User: The target is a DUF952 domain-containing protein from Naegleria.

Target sequence: MSEQSTSNLPPVPSPTFVYHLVSLKAFDDDVAQHGNEYFQGDTRDGFLHMSMKEEVEKTCRLYLSNVSDLIILKIDLKSLEQKLNPQLGERISFDWVQSRNNYFPHLYGKLPVDCIVDIIEVTRDEQNGQHIFDNIQF

Starting binder: RKFRRSKLMMLWIFFNQYRKFIRKARKLGEDPEATSEELRELYRQIFSEAIEKMKKAGRRQGDDEEAEELEEEFTEAFKEALEQVLEEFEKAKQ

Here is the predicted structure of the unmutated complex.
Amino acid sequence: MSEQSTSNLPPVPSPTFVYHLVSLKAFDDDVAQHGNEYFQGDTRDGFLHMSMKEEVEKTCRLYLSNVSDLIILKIDLKSLEQKLNPQLGERISFDWVQSRNNYFPHLYGKLPVDCIVDIIEVTRDEQNGQHIFDNIQF
Amino acid sequence: RKFRRSKLMMLWIFFNQYRKFIRKARKLGEDPEATSEELRELYRQIFSEAIEKMKKAGRRQGDDEEAEELEEEFTEAFKEALEQVLEEFEKAKQ
Repeated sequence: MSEQSTSNLPPVPSPTFVYHLVSLKAFDDDVAQHGNEYFQGDTRDGFLHMSMKEEVEKTCRLYLSNVSDLIILKIDLKSLEQKLNPQLGERISFDWVQSRNNYFPHLYGKLPVDCIVDIIEVTRDEQNGQHIFDNIQF
Repeated sequence: RKFRRSKLMMLWIFFNQYRKFIRKARKLGEDPEATSEELRELYRQIFSEAIEKMKKAGRRQGDDEEAEELEEEFTEAFKEALEQVLEEFEKAKQ
């Protein structure tokens, strides 16, 4: 992300929902370790990676093709923003990712389970193992 | 597909709330002055919260009738869990 790049980019989006791909087991274990109140997830980059709906399938294809129990967390953006504490530096930043030519939401903070409005199973084709997105309603 | 999708979110809410109850009940049991009524109140709080979350999930997905059916099943499961925990709690106080 570059300060100079933002002046030449499309307006920052404000979608109703943002999405996160994760293993069902990893999600469930994570929430259980956090008092059953929130999901922390993988923050090795300093934030939780999320995506807008149009990027979910490609993110799966690029990074998660081998995950057999994949789910999509559908997250109400406004609800999440209301729960974040700006005094602690918690925020959602929509950052331009040049290689994807799009904005991606990055969560600096925890994801309270109450902000999750749906947990969507991503099935795999039994013959070739590929994740099927055809009937998913985002 | 619709049935499975609705059930996953609501089943997960149930499991998450059930584990929350068990975790908090165990912590309460570590207090030698804790009473059966405090445990019953904890149950009421967690169960009420679980039902509210499941009804909200059902409304968001247009599955109010399925949410009501699952509510009945989960009510019985929670009640059985409470009775078992209460028996162990009262036995420990004897």

Expert: All structures and binding effects that follow are predicted by computation, not measured.

User: The first step changes the binder by R1L/L8Y/R19F. Is this variant predicted to bind better?

Expert: No, predicted far worse, with no reliable bound structure. In the starting binder, R1 only grazes the target, but on helix 1, L8 packs against target I119 and E121 and R19 forms a salt bridge with target D28. Tyrosine may crowd the first site, and phenylalanine cannot pair with an acid. The start remains the parent, meaning the best design so far.

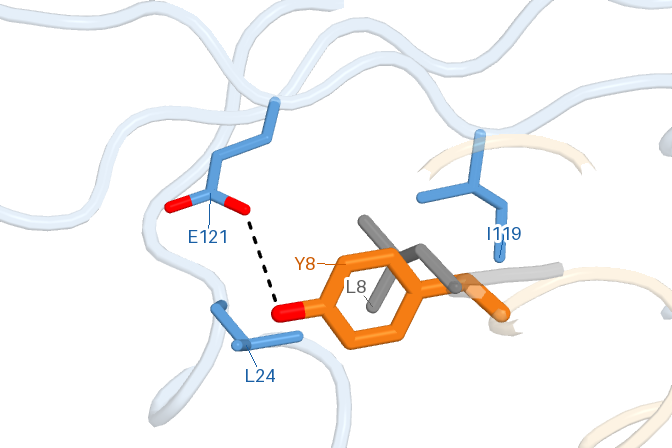
L8Y near target I119 and E121, with old side chains gray, new ones orange and target residues blue. These views use one predicted model apiece and draw its polar contacts as dashes; the text goes by what most predictions agree on, which may be fewer bonds.

User: Which way does predicted affinity move with R19K/R23Q/R60H?

Expert: Downward. K19 loses the salt bridge to target D28, and Q23 keeps a hydrogen bond to target N36 but lets go of G35. On helix 2, H60 adds target F17 to the existing V117 contact, which apparently does not compensate.

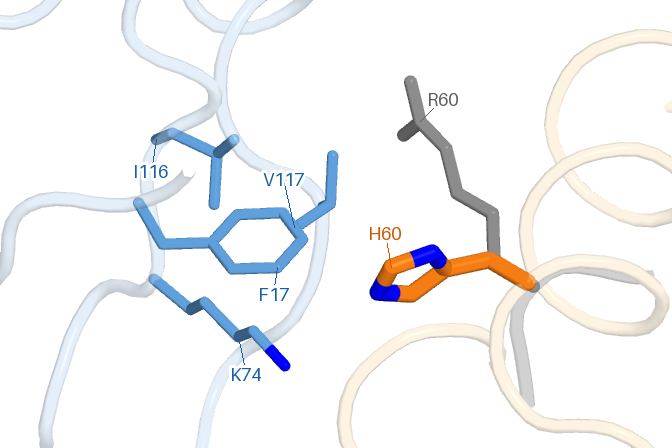
R60H near target F17 and V117.

User: Is modelled binding increased, decreased or unchanged by M9H/N16Y/R23E?

Expert: Greatly decreased, and no dependable complex emerges. The parent's M9 lies against target I116, D118 and I119, while N16 and R23 hydrogen-bond to the target's G35–N36 loop. Histidine is more polar, tyrosine much bulkier, and glutamate brings negative charge near target E37; any could contribute.

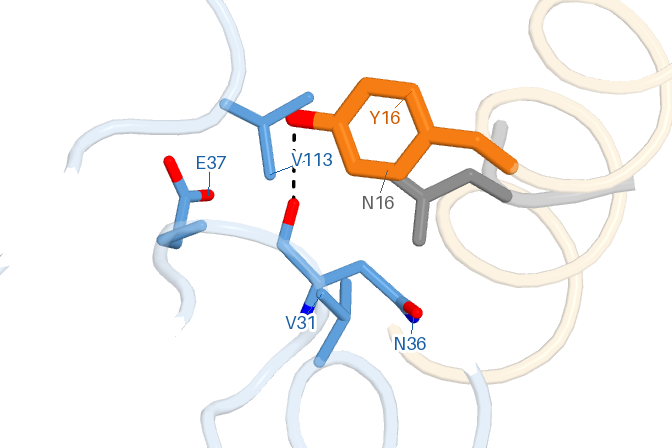
N16Y near target V31, N36 and E37.

User: Is R5T/K20S/R60I expected to be affinity-enhancing, affinity-reducing or neutral?

Expert: Neutral, so the parent stays. T5 rests on target I120, which R5 only brushed. S20 still touches target N36 but lacks the salt bridge to E37, and I60 leaves target V117. Those lost contacts seem dispensable or offset.

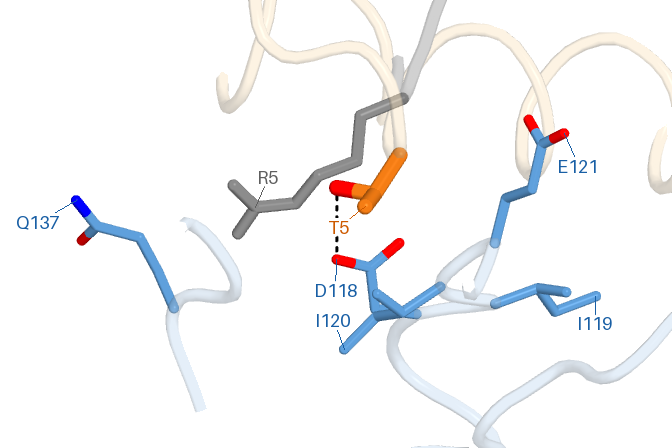
R5T near target I119 and I120.

User: Is M9F/W12F/K53R bad news for predicted binding?

Expert: Neither good nor bad, and it is not kept. F9 extends its packing to target V117, and R53 trades a salt bridge with target D114 for hydrogen bonds to the V113 and I116 backbone. F12 retains target F27, V113 and I119 but loses V31 and the hydrogen bond to D28. Binder R19 also releases D28. Gains and losses may cancel.

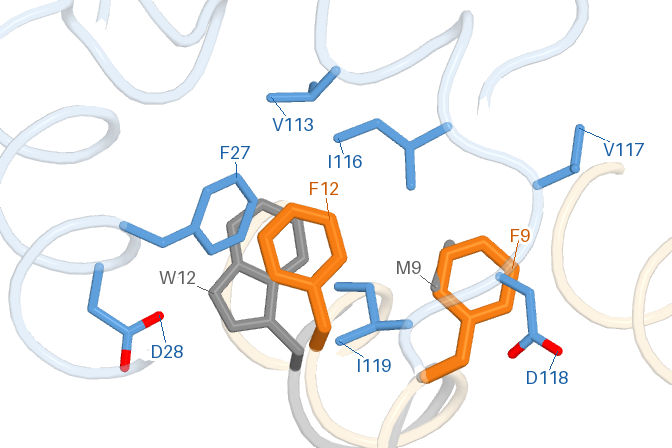
W12F and M9F near target F27, V113, V117 and I119.

User: Is R1M/R5G/R60I predicted to be tighter or looser than the parent?

Expert: Much looser. None of the new residues holds the target, and binder R23 slips off target G35. The lost contacts are modest and hardly explain the drop. Since R60I was tolerated earlier, glycine destabilizing the start of helix 1 is one possibility.

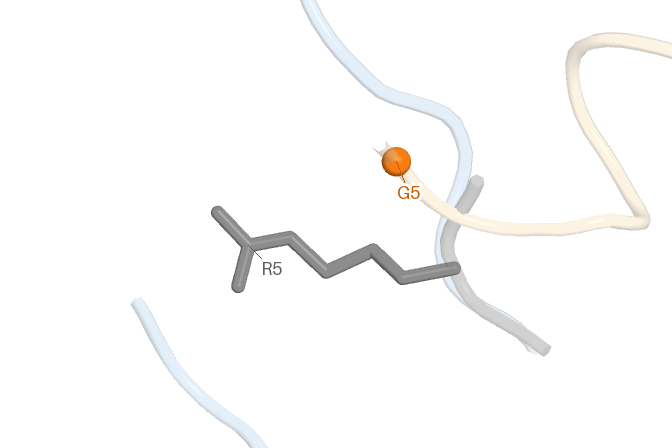
R5G on the binder.

User: Is R19V/K20E/R60H predicted to be the better binder?

Expert: No, predicted far worse, without a trustworthy placement. The parent's R19 and K20 pair with target D28 and E37. Valine removes one charge and glutamate reverses the other. Serine was tolerated at binder position 20, so repulsion may matter more than the missing bridge.

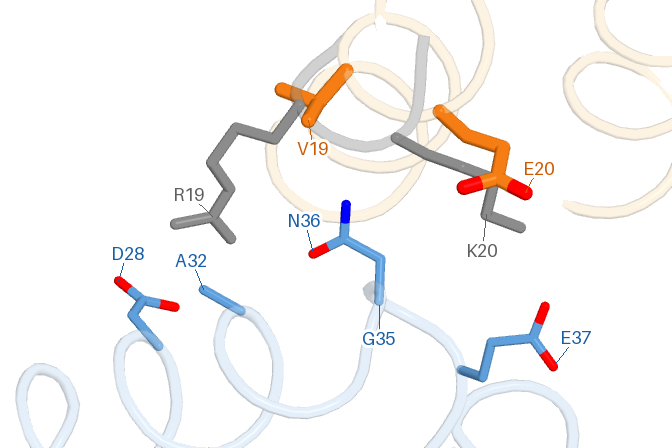
K20E and R19V near target D28 and E37.

User: Where does computed affinity go with R4K/K20I/R23P?

Expert: Sharply downward, leaving the binding mode uncertain. K4 preserves the charge that paired with target E121, but I20 cannot pair with target E37. Proline removes the side chain that held target G35 and N36, and probably distorts helix 1.

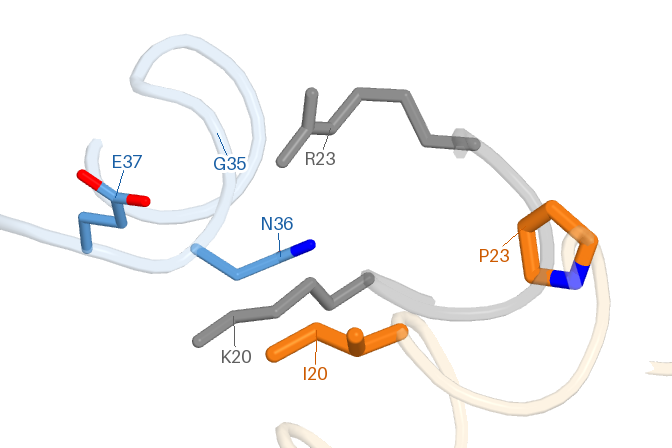
K20I and R23P near target G35, N36 and E37.

User: Does L28A/E49H/K53R increase, decrease or preserve predicted binding?

Expert: It increases it, and this becomes the parent. On helix 2, H49 hydrogen-bonds to target D114, where E49 had no lasting contact and the same charge as the aspartate. R53 keeps the D114 salt bridge and adds hydrogen bonds to the target backbone at V113 and I116. Binder position 28 stays off the interface. A better match around D114 is a plausible cause, though no change is tested alone.

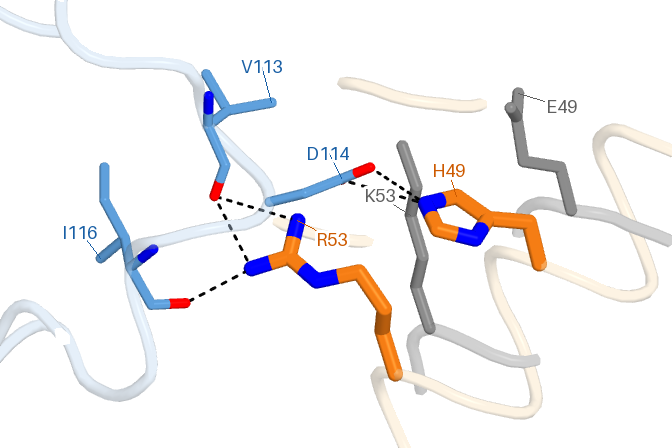
K53R and E49H near target V113, D114 and I116.

User: How would you classify the predicted effect of S6Y/N16S/R53K on affinity?

Expert: Strongly affinity-reducing, with no convincing complex. In the parent, S6 hydrogen-bonds to target E121, and N16 to both backbone and side chain of target N36. Tyrosine may not fit, serine may fall short, and lysine lacks arginine's broad hydrogen-bonding head.

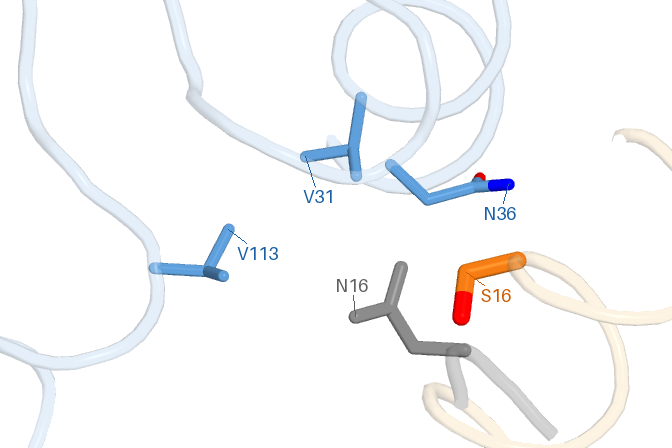
N16S near target V31, N36 and V113.

User: Does M9F/R60D/Q61L spell trouble for modelled binding?

Expert: No, it is good news, and the variant is the new parent. F9 covers the same target stretch as methionine, I116 through I119, with a rigid ring that may suit the nonpolar side chains there. L61 packs against target D118 in place of glutamine's hydrogen bond, and D60 leaves target V117. These contacts do not clearly explain the gain.

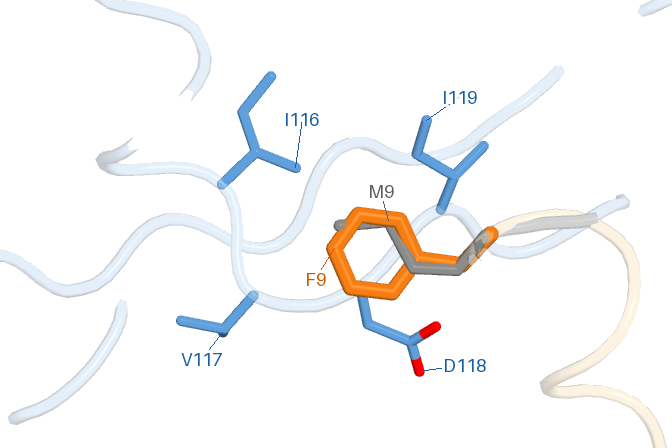
M9F near target I116, V117, D118 and I119.

User: Should K2R/R23S/K24R bind more tightly or more loosely?

Expert: Neither; predicted affinity roughly matches the parent, which stays. S23 abandons target G35 and N36, and binder N16 and K20 lose some hold on N36. R24 gains a salt bridge to target E37, perhaps compensating, while position 2 remains out of contact. R23 therefore seems replaceable here.

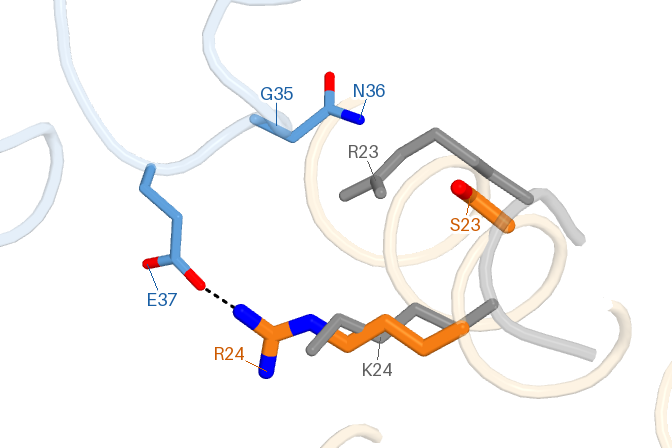
R23S and K24R near target G35, N36 and E37.

User: Is L8A/F9Y/L61K predicted to beat the parent?

Expert: No, predicted far worse. Y9 keeps its packing and adds a hydrogen bond to the target I116 backbone, and K61 forms a salt bridge with target D118. But the small A8 no longer reaches target I119. New polar contacts may be poor payment for lost hydrophobic packing.

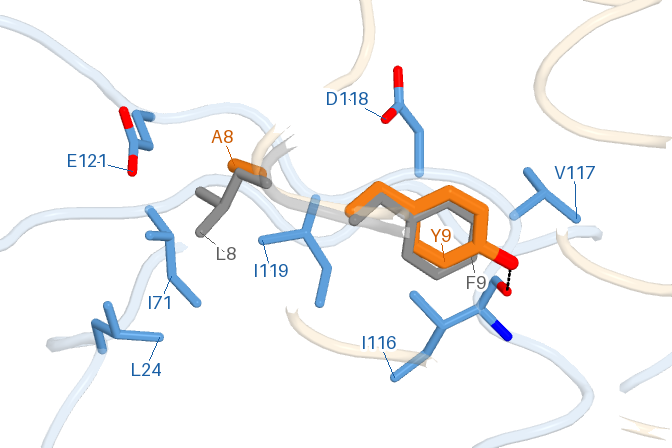
F9Y and L8A near target I116, I119 and E121.

User: In which direction does R5I/F9E/R23A shift expected affinity?

Expert: Steeply downward, with no settled bound arrangement. In this parent, R5 pairs with target D118 and hydrogen-bonds to the target Q137 backbone, which isoleucine's side chain cannot do. A23 cannot mimic arginine at the target loop either. E9 looks especially costly, placing an acid among nonpolar residues and beside target D118.

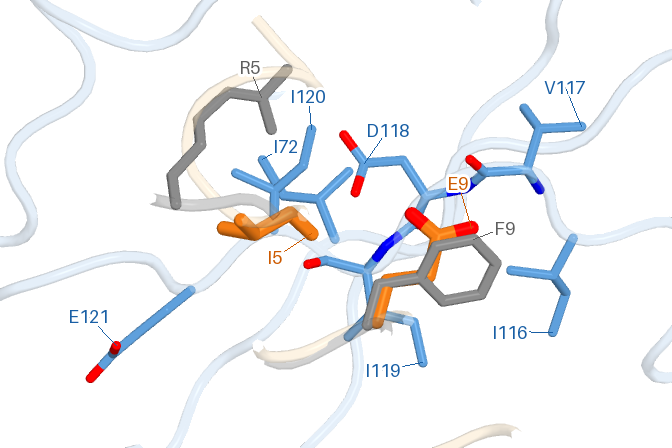
R5I and F9E near target D118 and I119.

User: Is computed binding increased, decreased or unchanged with L8K/K20M/R53Q?

Expert: Heavily decreased, and the binder cannot be placed reliably. Lysine puts a charge where leucine packed against target I119. Methionine and glutamine remove the charges that paired with target E37 and D114, so several sites may suffer together.

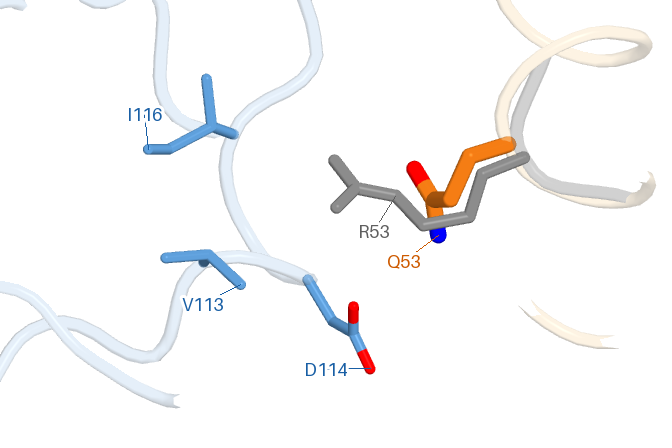
R53Q near target V113, D114 and I116.

User: Is N16R/R23Q/R53I predicted to enhance affinity, reduce it or be neutral?

Expert: To reduce it greatly, again without a credible complex. Arginine may be too long for N16's fit against target N36, and Q23 is shorter than the arginine that reached target G35. Isoleucine cannot reproduce R53's polar network around target D114.

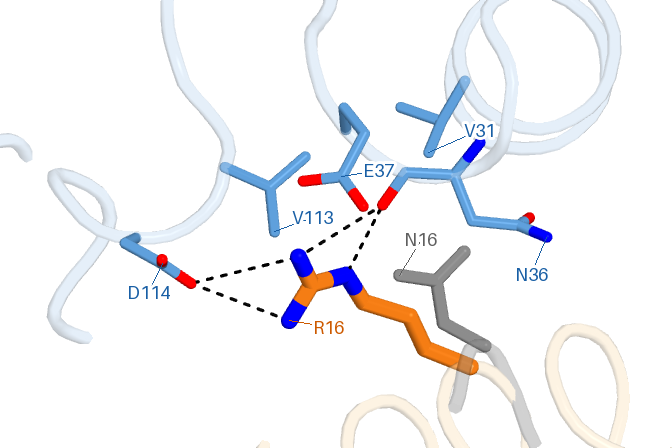
N16R near target V31, N36 and E37.

User: Is R5E/L8A/K20Y bad news for expected binding?

Expert: Yes, very bad, with no well-defined complex. E5 turns attraction to target D118 into likely repulsion, A8 shrinks the side chain covering target I119, and Y20 lacks the charge to pair with target E37.

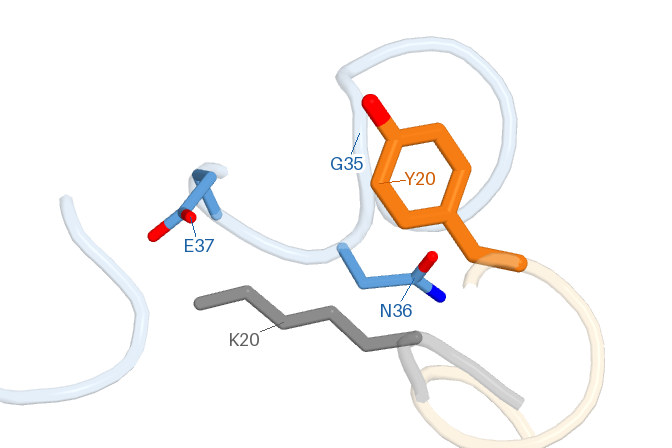
K20Y near target G35, N36 and E37.

User: Is R5K/Q17R/L61Y modelled as tighter or looser?

Expert: Far looser. K5 only skims target D118 despite keeping its charge, and Y61 loses that residue altogether. R17, replacing a glutamine that grazed target N36, pairs with target D114. Meanwhile binder H49 loses its hydrogen bond to D114 and R53 its bond to target V113, so the new bridge may disturb existing ones.

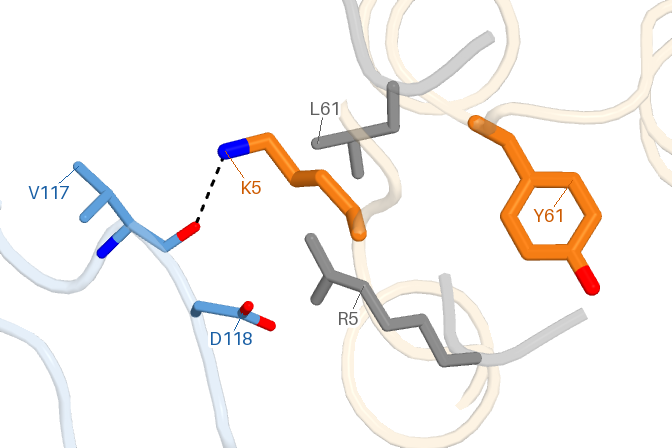
R5K and L61Y near target V117 and D118.

User: Is F9Q/R53Y/L61H predicted to bind better?

Expert: No, predicted far worse, with no reliable bound structure. Glutamine and histidine make the binder more polar where F9 and L61 packed along target I116 through I119, and tyrosine cannot form R53's salt bridge with target D114.

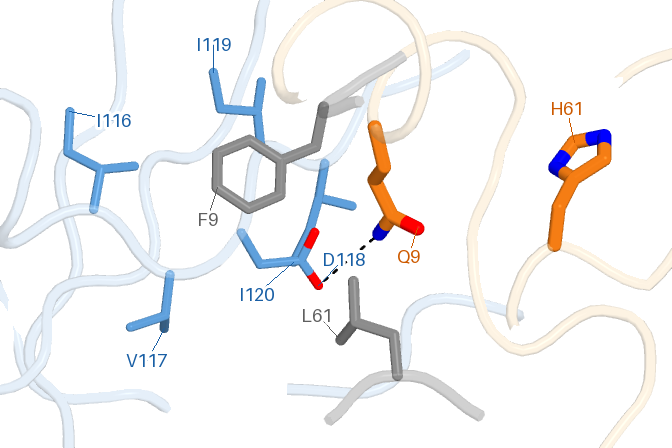
F9Q and L61H near target V117, D118 and I119.

User: Which design is best overall?

Expert: The one carrying M9F/L28A/E49H/K53R/R60D/Q61L. It is predicted to bind far better than the start, with a confidently modelled interface.

Final binder: RKFRRSKLFMLWIFFNQYRKFIRKARKAGEDPEATSEELRELYRQIFSHAIERMKKAGRDLGDDEEAEELEEEFTEAFKEALEQVLEEFEKAKQ

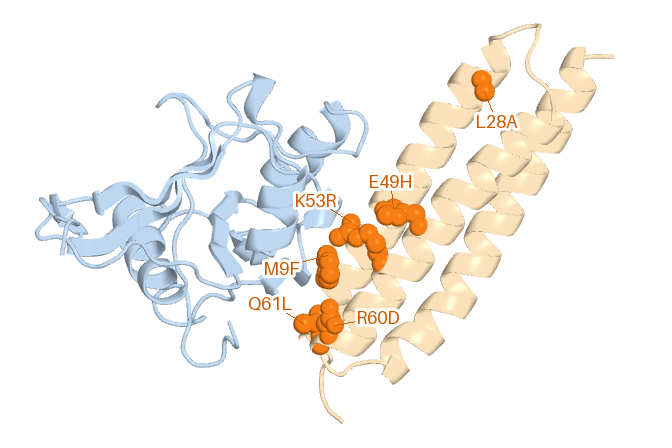
The final complex, with the target pale blue, the binder pale orange and the changed side chains as orange spheres.

User: What does this target want from a binder?

Expert: The predictions favor a hydrophobic center on binder helix 1: L8 and F9 along target I116 through I119, and W12 against target F27, V31 and V113. Around it they favor positive side chains facing target acids, with R5 at D118, R19 at D28, K20 at E37 and R53 at D114. A compact amide at binder position 16 suits target N36. On helix 2, H49 adds a hydrogen bond to target D114 and L61 packs on target D118. Binder positions 20, 23 and 60 show some latitude.

The predictions disfavor shrinking L8, putting polar or charged residues at 8 or 9, resizing N16, placing acids at 5, 20 or 23, and introducing glycine or proline into helix 1. Every step combines changes, so these position-by-position preferences remain inferences.